# Editing a minibinder against a DUF6036 domain-containing protein

Target, a DUF6036 domain-containing protein: MIYRLDKNQLLDILEEWNRFLKRKVHLIACGGTAMTLLGVKPSTKDVDFMTPNIQEYEYLTKQLRVLGYEAMTGSGWKRSGEIFQFDIFRGNSIHTTGLLASPLEKGRHTVFKEYSSLYIGILNEYDLISSKLMRGTRVDFEDCLSLAEARIAHINIDRLVEHFYEMVSYDIAEDRLKPHIQHFIELLREKGLYD

Starting minibinder: SREEKIRRFAEFLVGNVKEGIEFLLALLERLLRRGIGDRAEVERLVRIAKFIRNRVEQQGPAVNEEEVAKRLVEVYKAILREIELSQ

The two are predicted to dock like this:
Amino acid sequence: MIYRLDKNQLLDILEEWNRFLKRKVHLIACGGTAMTLLGVKPSTKDVDFMTPNIQEYEYLTKQLRVLGYEAMTGSGWKRSGEIFQFDIFRGNSIHTTGLLASPLEKGRHTVFKEYSSLYIGILNEYDLISSKLMRGTRVDFEDCLSLAEARIAHINIDRLVEHFYEMVSYDIAEDRLKPHIQHFIELLREKGLYD
Amino acid sequence: SREEKIRRFAEFLVGNVKEGIEFLLALLERLLRRGIGDRAEVERLVRIAKFIRNRVEQQGPAVNEEEVAKRLVEVYKAILREIELSQ
Repeated sequence: MIYRLDKNQLLDILEEWNRFLKRKVHLIACGGTAMTLLGVKPSTKDVDFMTPNIQEYEYLTKQLRVLGYEAMTGSGWKRSGEIFQFDIFRGNSIHTTGLLASPLEKGRHTVFKEYSSLYIGILNEYDLISSKLMRGTRVDFEDCLSLAEARIAHINIDRLVEHFYEMVSYDIAEDRLKPHIQHFIELLREKGLYD
Repeated sequence: SREEKIRRFAEFLVGNVKEGIEFLLALLERLLRRGIGDRAEVERLVRIAKFIRNRVEQQGPAVNEEEVAKRLVEVYKAILREIELSQ
């Protein structure tokens, strides 16, 4: 069964974490989670956060164990009685896709909400779109198009193309990945979002 | 054979991802020093291997070693191709 979380359910969980934590932790939403917090998608089945600061990651994951969460293979965390899981990514990667810089750097995220302990940011549109395009599933393209439609005033498409090309330059599959941005550009043109 | 080298490297990477990265970097440094392969391509492979190394260090115990190993095997294949093309 695929369980999906809406924005309020995500926030309820984060508020529980915040009340439990006694130290600052910066979480940067990515993937479908970022889109749900932005209001671009109504829900997400993949709850994805980056924890770029390694010491905060170690602290957070220790506290998650006290709250009853168990580590799964890779970056996953789940708690008994919940049918969803969280991916908590250590450092500057989403799964094995490395970002060009820390999402905590100026301009690399937007602040969504600051609690007493938790700082919740949303990955900027350039990293968010580029990371999805690198995976490049049909749903990823649909998500990126929805995001672009909703937030075109925040996106310079020429800069996005340059950003994507730079990201894939660090990937052995660069030649296979380059067409993904061109396909996305075609979708944008079909929607009148790019010349 | 080329395929046998690739298979043995993939087997080595099980539990040895960090060592595999350093092996590739040392091999790439040797290619640069000896002028083997296309210089731009060898330098690109160095950047890729260093990028992977940094991410593995950052991911620590949370690293998906199987996925990293797949990426390293692809880098090794590219290195072997550069060596073959230089002959």

All structures here are models, and every statement about binding is a prediction drawn from them rather than a measurement.

## 1. Glu67 to Lys

The starting design is the first reference, the design that a candidate is built from and compared with. In its helix 4, Glu67 rests against the target's Thr96. What follows from changing Glu67 to Lys?

Computed binding goes down sharply, and the edit is dropped. The candidate cannot be placed reliably on the target, so its contacts are unknown. Threonine is uncharged, so the old contact alone does not explain why reversing the charge matters.

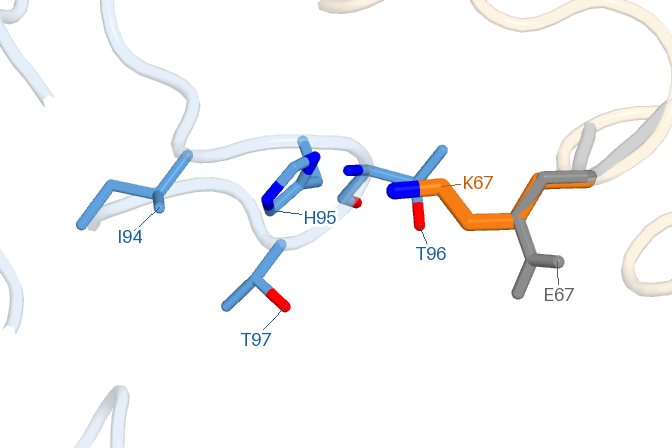
Binder Glu67 (gray) to Lys (orange), overlaid on the reference pose, with target Ile94, His95, Thr96 and Thr97 in blue. These views use one predicted model apiece and draw its polar contacts as dashes; the text goes by what most predictions agree on, which may be fewer bonds.

## 2. Gln58 to Arg

Gln58, in the binder's helix 3, hydrogen bonds through its backbone to target Arg90. It also lies against target Asn92 and hydrogen bonds to that residue's backbone. How does Gln58 to Arg fare?

The edit is predicted to diminish binding, so Gln58 stays. No dependable bound arrangement emerges. A longer, positive side chain may fit poorly beside Asn92 and could be repelled by Arg90.

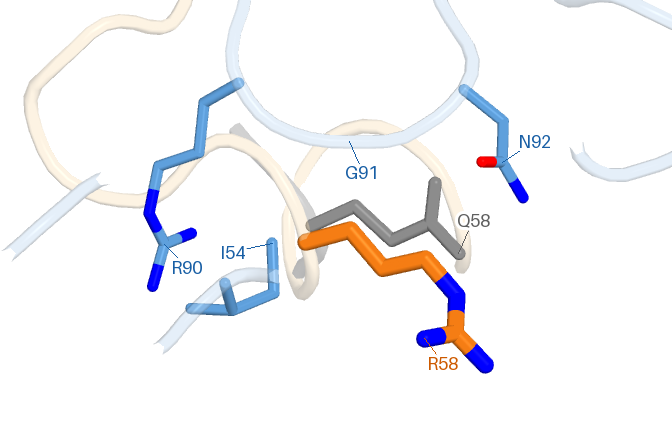
Binder Gln58 to Arg, overlaid on the reference pose, with target Ile54, Arg90, Gly91 and Asn92.

## 3. Asn64 to Leu

Asn64 sits in a binder loop and has no lasting contact with the target. What does Asn64 to Leu do?

It is predicted to be very damaging and is set aside. The model leaves the binder's placement uncertain, and direct contacts offer no explanation. Asparagine often supports turns that leucine suits less well, so the loop's shape may be involved.

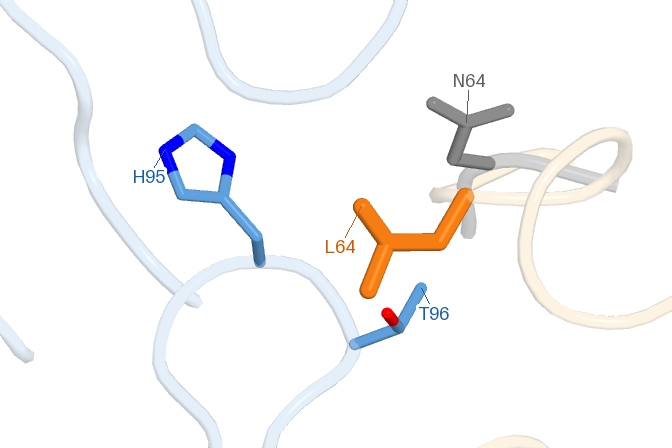
Binder Asn64 to Leu, overlaid on the reference pose, with target His95 and Thr96.

## 4. Ala62 to Asn

In the same binder loop, Ala62 only grazes the target's Tyr57 and Gly74. What is the effect of Ala62 to Asn?

Computed binding goes up greatly, and this candidate becomes the reference. Asn62 hydrogen bonds to the target's Tyr57 and Ile88 backbone, and nestles against its Ser75. Elsewhere, binder Gln59 now meets target Ser93, and binder Val75 meets target Ile172. The amide probably helps by reaching polar groups with which alanine's methyl cannot hydrogen bond.

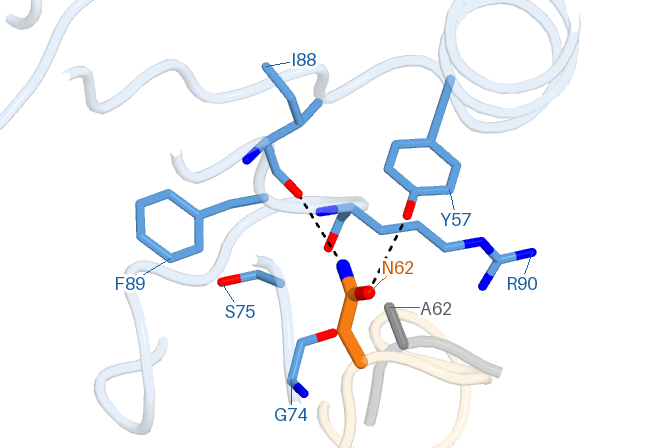
Binder Ala62 to Asn, with target Tyr57, Gly74, Ser75 and Ile88 among the residues drawn.

## 5. Arg47 to Thr

The binder's Arg47, in helix 3, lies against target Tyr170. How does Arg47 to Thr compare with the reference?

A large drop in binding is predicted, and Arg47 is kept. The candidate has no trustworthy docked position. Threonine may be too short to cover the aromatic ring as arginine does, and its branching near the backbone is less suited to a helix.

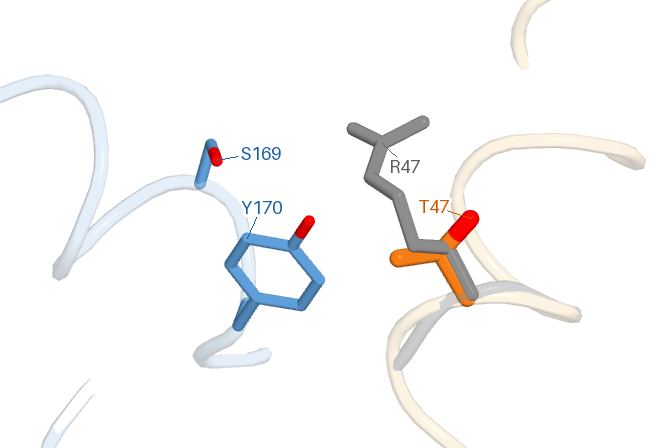
Binder Arg47 to Thr, overlaid on the reference pose, with target Ser169 and Tyr170.

## 6. Val75 to Glu

Val75, in binder helix 4, makes a nonpolar contact with target Ile172. What happens with Val75 to Glu?

This edit is predicted to diminish binding severely and is discarded. The modeled complex is too uncertain to show new contacts. A likely cause is the cost of stripping water from a carboxylate beside isoleucine, which offers no polar partner in return.

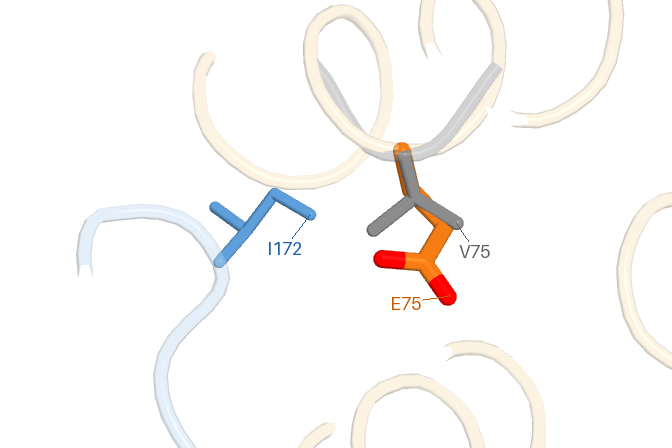
Binder Val75 to Glu, overlaid on the reference pose, with target Ile172.

## 7. Asn64 to His

In the current reference, the binder's loop residue Asn64 just brushes target Thr96. What comes of Asn64 to His?

Computed binding goes down, leaving the reference as it is. His64 settles against Thr96, while binder Gln58 shifts its packing from target Asn92 to Gly91, and binder Asn62 loses its hydrogen bond to the target's Ile88 backbone. Together with the leucine result, this suggests that asparagine matters for the loop's conformation.

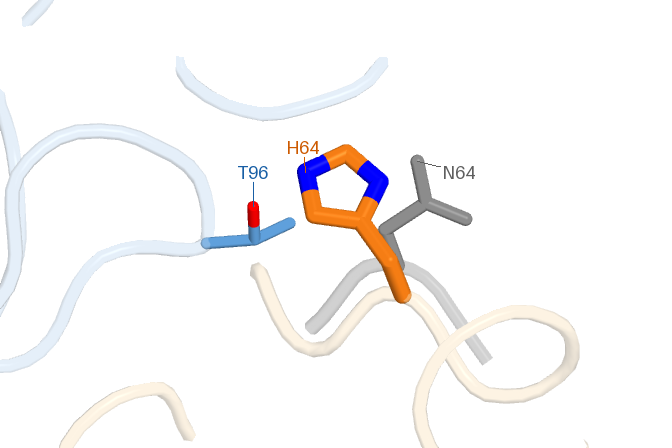
Binder Asn64 to His, with target Thr96.

## 8. Asn62 to Phe

From the binder's loop, Asn62 hydrogen bonds to the target's Tyr57 and Ile88 backbone and touches its Ser75. How does Asn62 to Phe turn out?

It is predicted to be highly damaging, so Asn62 remains. Phe62 leans on Tyr57, but the hydrogen bonds and the Ser75 contact disappear. Binder Gln59 and Val75 also part from target Ser93 and Ile172, respectively. This site seems to prefer a compact polar group to a bulky ring.

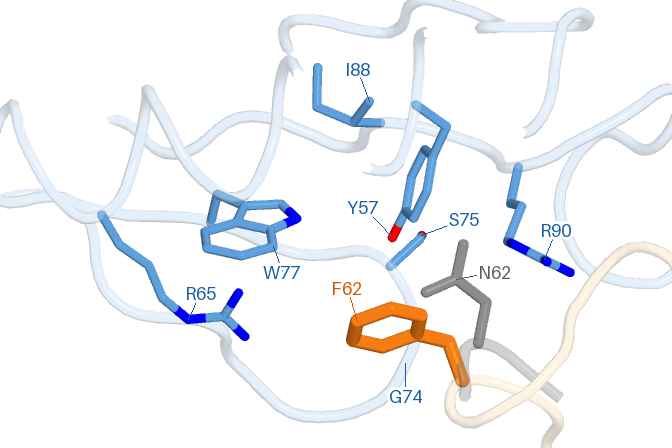
Binder Asn62 to Phe, with target residues including Tyr57, Ser75, Trp77 and Ile88.

## 9. Glu66 to Lys

Glu66, in binder helix 4, has no consistent partner on the target. What does Glu66 to Lys mean for the design?

The edit is predicted to diminish binding and is not kept. Lys66 has no regular partner either, yet binder Asn62 loses its contact with target Ser75 and its hydrogen bond to the Ile88 backbone. The charge reversal may act indirectly through the nearby loop, though the contacts do not establish a cause.

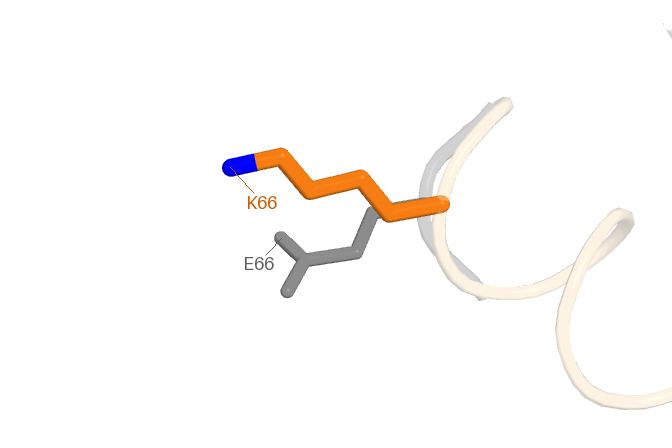
Binder Glu66 to Lys, with no target residue near enough to be drawn.

## 10. Phe51 to Arg

Phe51, in binder helix 3, presses against the target's Gly98 and Tyr170. Where does Phe51 to Arg lead?

Computed binding goes down steeply, and Phe51 is retained. The model finds no convincing way to seat this candidate. The patch probably favors a nonpolar ring, which can lie close to glycine and tyrosine without burying a charge.

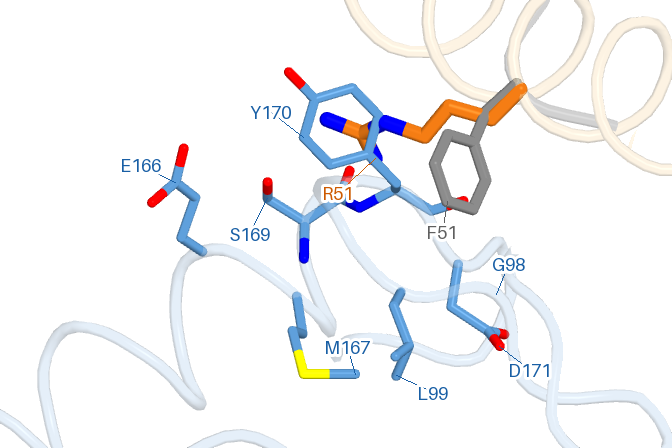
Binder Phe51 to Arg, overlaid on the reference pose, with target residues including Gly98, Leu99 and Tyr170.

## 11. Arg71 to Glu

Arg71, in binder helix 4, forms a salt bridge with target Asp171. What is the result of Arg71 to Glu?

The edit is predicted to boost binding, and the candidate, carrying both Asn62 and Glu71, becomes the reference. Glu71 puts a negative charge near the negative Asp171. Binder Gln58 gains contact with target Gly91, while binder Gln59 leaves target Ser93, and binder Asn62 gives up target Ser75 and the Ile88 backbone.

These contacts do not explain the gain, since trading a salt bridge for like charges would normally be unfavorable. They also caution against blaming the lost Ile88 hydrogen bond alone for the results of candidates 7 and 9.

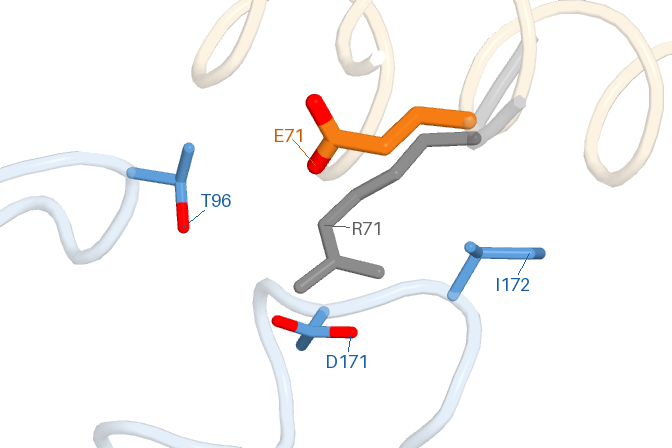
Binder Arg71 to Glu, with target Thr96, Asp171 and Ile172.

## 12. Arg47 to Ser

In the new reference, Arg47 of binder helix 3 still rests on target Tyr170. How does Arg47 to Ser fare?

It is predicted to be strongly damaging, and the reference stands. The bound position is again unresolved. With serine and threonine both faring poorly, lost reach toward Tyr170 is a likelier explanation than threonine's branching.

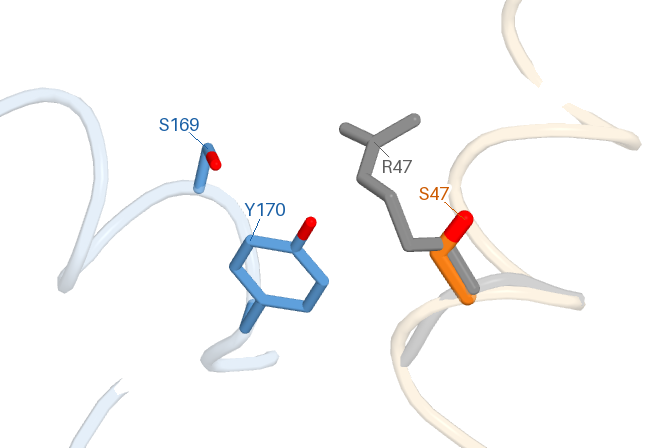
Binder Arg47 to Ser, overlaid on the reference pose, with target Ser169 and Tyr170.

## 13. Gln58 to Tyr

Gln58 of binder helix 3 now fits against target Gly91 and Asn92, keeping its hydrogen bonds with Arg90 and the Asn92 backbone. What does Gln58 to Tyr do?

Computed binding goes down by a wide margin, so the edit is dropped. Tyr58 keeps only the bond from its own backbone to Arg90, and binder Ile48 loses touch with target Asp171. Considering arginine too, glutamine's size and neutral amide appear well matched to this target loop.

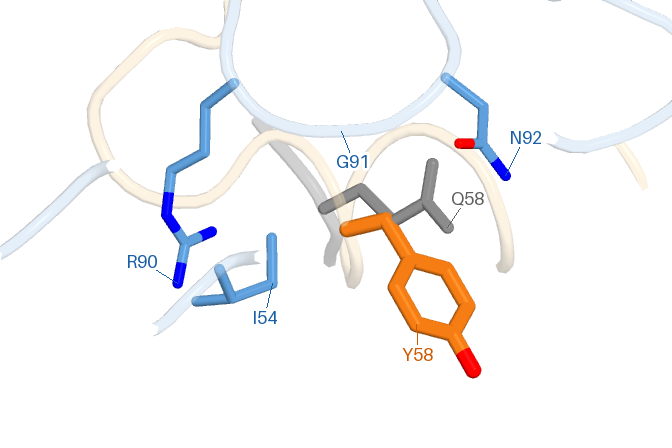
Binder Gln58 to Tyr, with target Ile54, Arg90, Gly91 and Asn92.

## 14. Asn62 to Asp

The binder's loop residue Asn62 currently hydrogen bonds to target Tyr57 and touches target Gly74. What follows from Asn62 to Asp?

The edit is predicted to be tolerated, with computed binding about level, and the reference keeps Asn62. Asp62 preserves the Tyr57 hydrogen bond but not the Gly74 contact. Set beside alanine and phenylalanine, this suggests that a small hydrogen-bonding partner for Tyr57 is what counts.

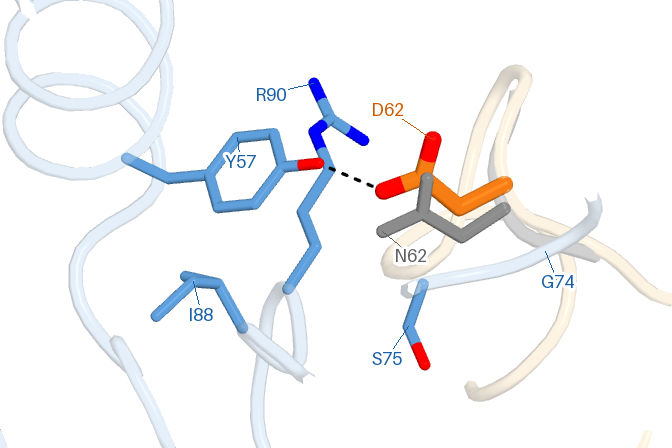
Binder Asn62 to Asp, with target Tyr57, Gly74, Ser75, Ile88 and Arg90.

## 15. Phe51 to Tyr

Phe51 of binder helix 3 still sits against target Gly98 and Tyr170. What is the effect of Phe51 to Tyr, which adds a hydroxyl?

This edit is predicted to diminish binding greatly, and Phe51 stays. Tyr51 keeps the ring's contacts and adds a hydrogen bond to the Gly98 backbone. Binder Arg47 gains a hydrogen bond to target Ser169, and binder Gln59 and Asn62 regain target Ser93 and Ser75, while binder Ile48 loses target Asp171.

The contacts do not readily account for so large a drop. Perhaps, as with arginine, burying a polar group here costs more than it returns.

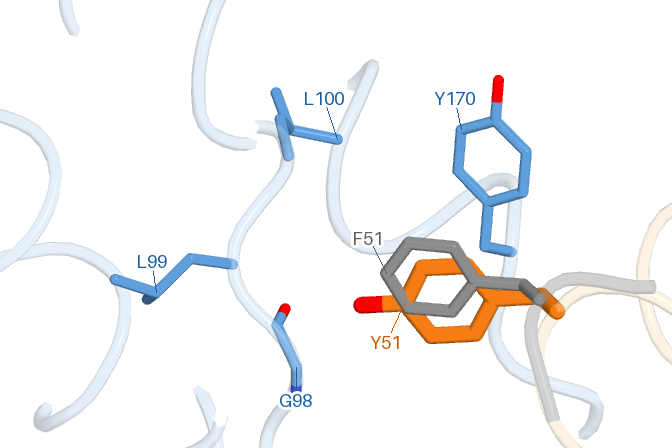
Binder Phe51 to Tyr, with target Gly98, Leu99, Leu100 and Tyr170.

## What this target wants from a binder

The best design is candidate 11, which carries Ala62 to Asn and Arg71 to Glu and is predicted to bind far better than the start, with a confidently modeled interface.

Its sequence: SREEKIRRFAEFLVGNVKEGIEFLLALLERLLRRGIGDRAEVERLVRIAKFIRNRVEQQGPNVNEEEVAKELVEVYKAILREIELSQ

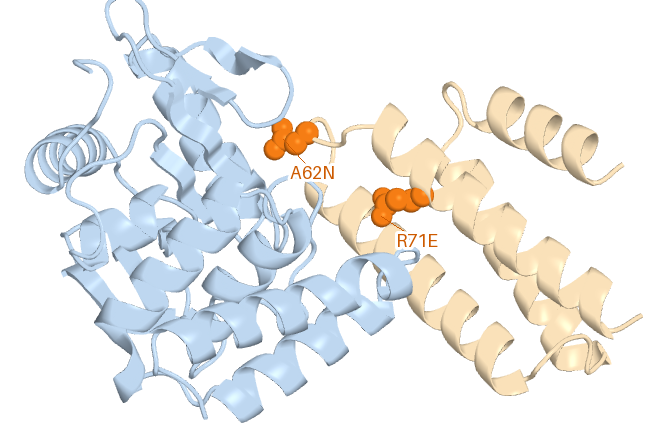
The whole final complex, with the target pale blue, the binder pale orange, and binder Asn62 and Glu71 as orange spheres.

In binder helix 3, the predictions favor a long side chain such as Arg47 against target Tyr170, a nonpolar ring such as Phe51 against target Gly98 and Tyr170, and the amide of Gln58 along target Gly91 and Asn92. Binder Arg44, Ile48, Arg55 and Gln59 also line the interface, as does Glu74 in helix 4, but their preferences are untested.

In the binder's loop, the predictions favor Asn or Asp at 62, hydrogen bonded to target Tyr57, and Asn over Leu or His at 64. In helix 4 they favor nonpolar Val75 against target Ile172, and glutamate over the positive residues tried at 66, 67 and 71, a trend that direct contacts leave unexplained.

The computed results argue against shortening binder residue 47, enlarging 58, placing a bulky ring at 62, adding polarity at 51 or putting a negative charge at 75. They also warn against judging an edit by a single contact, since predicted binding can fall despite a new hydrogen bond and rise despite a lost salt bridge.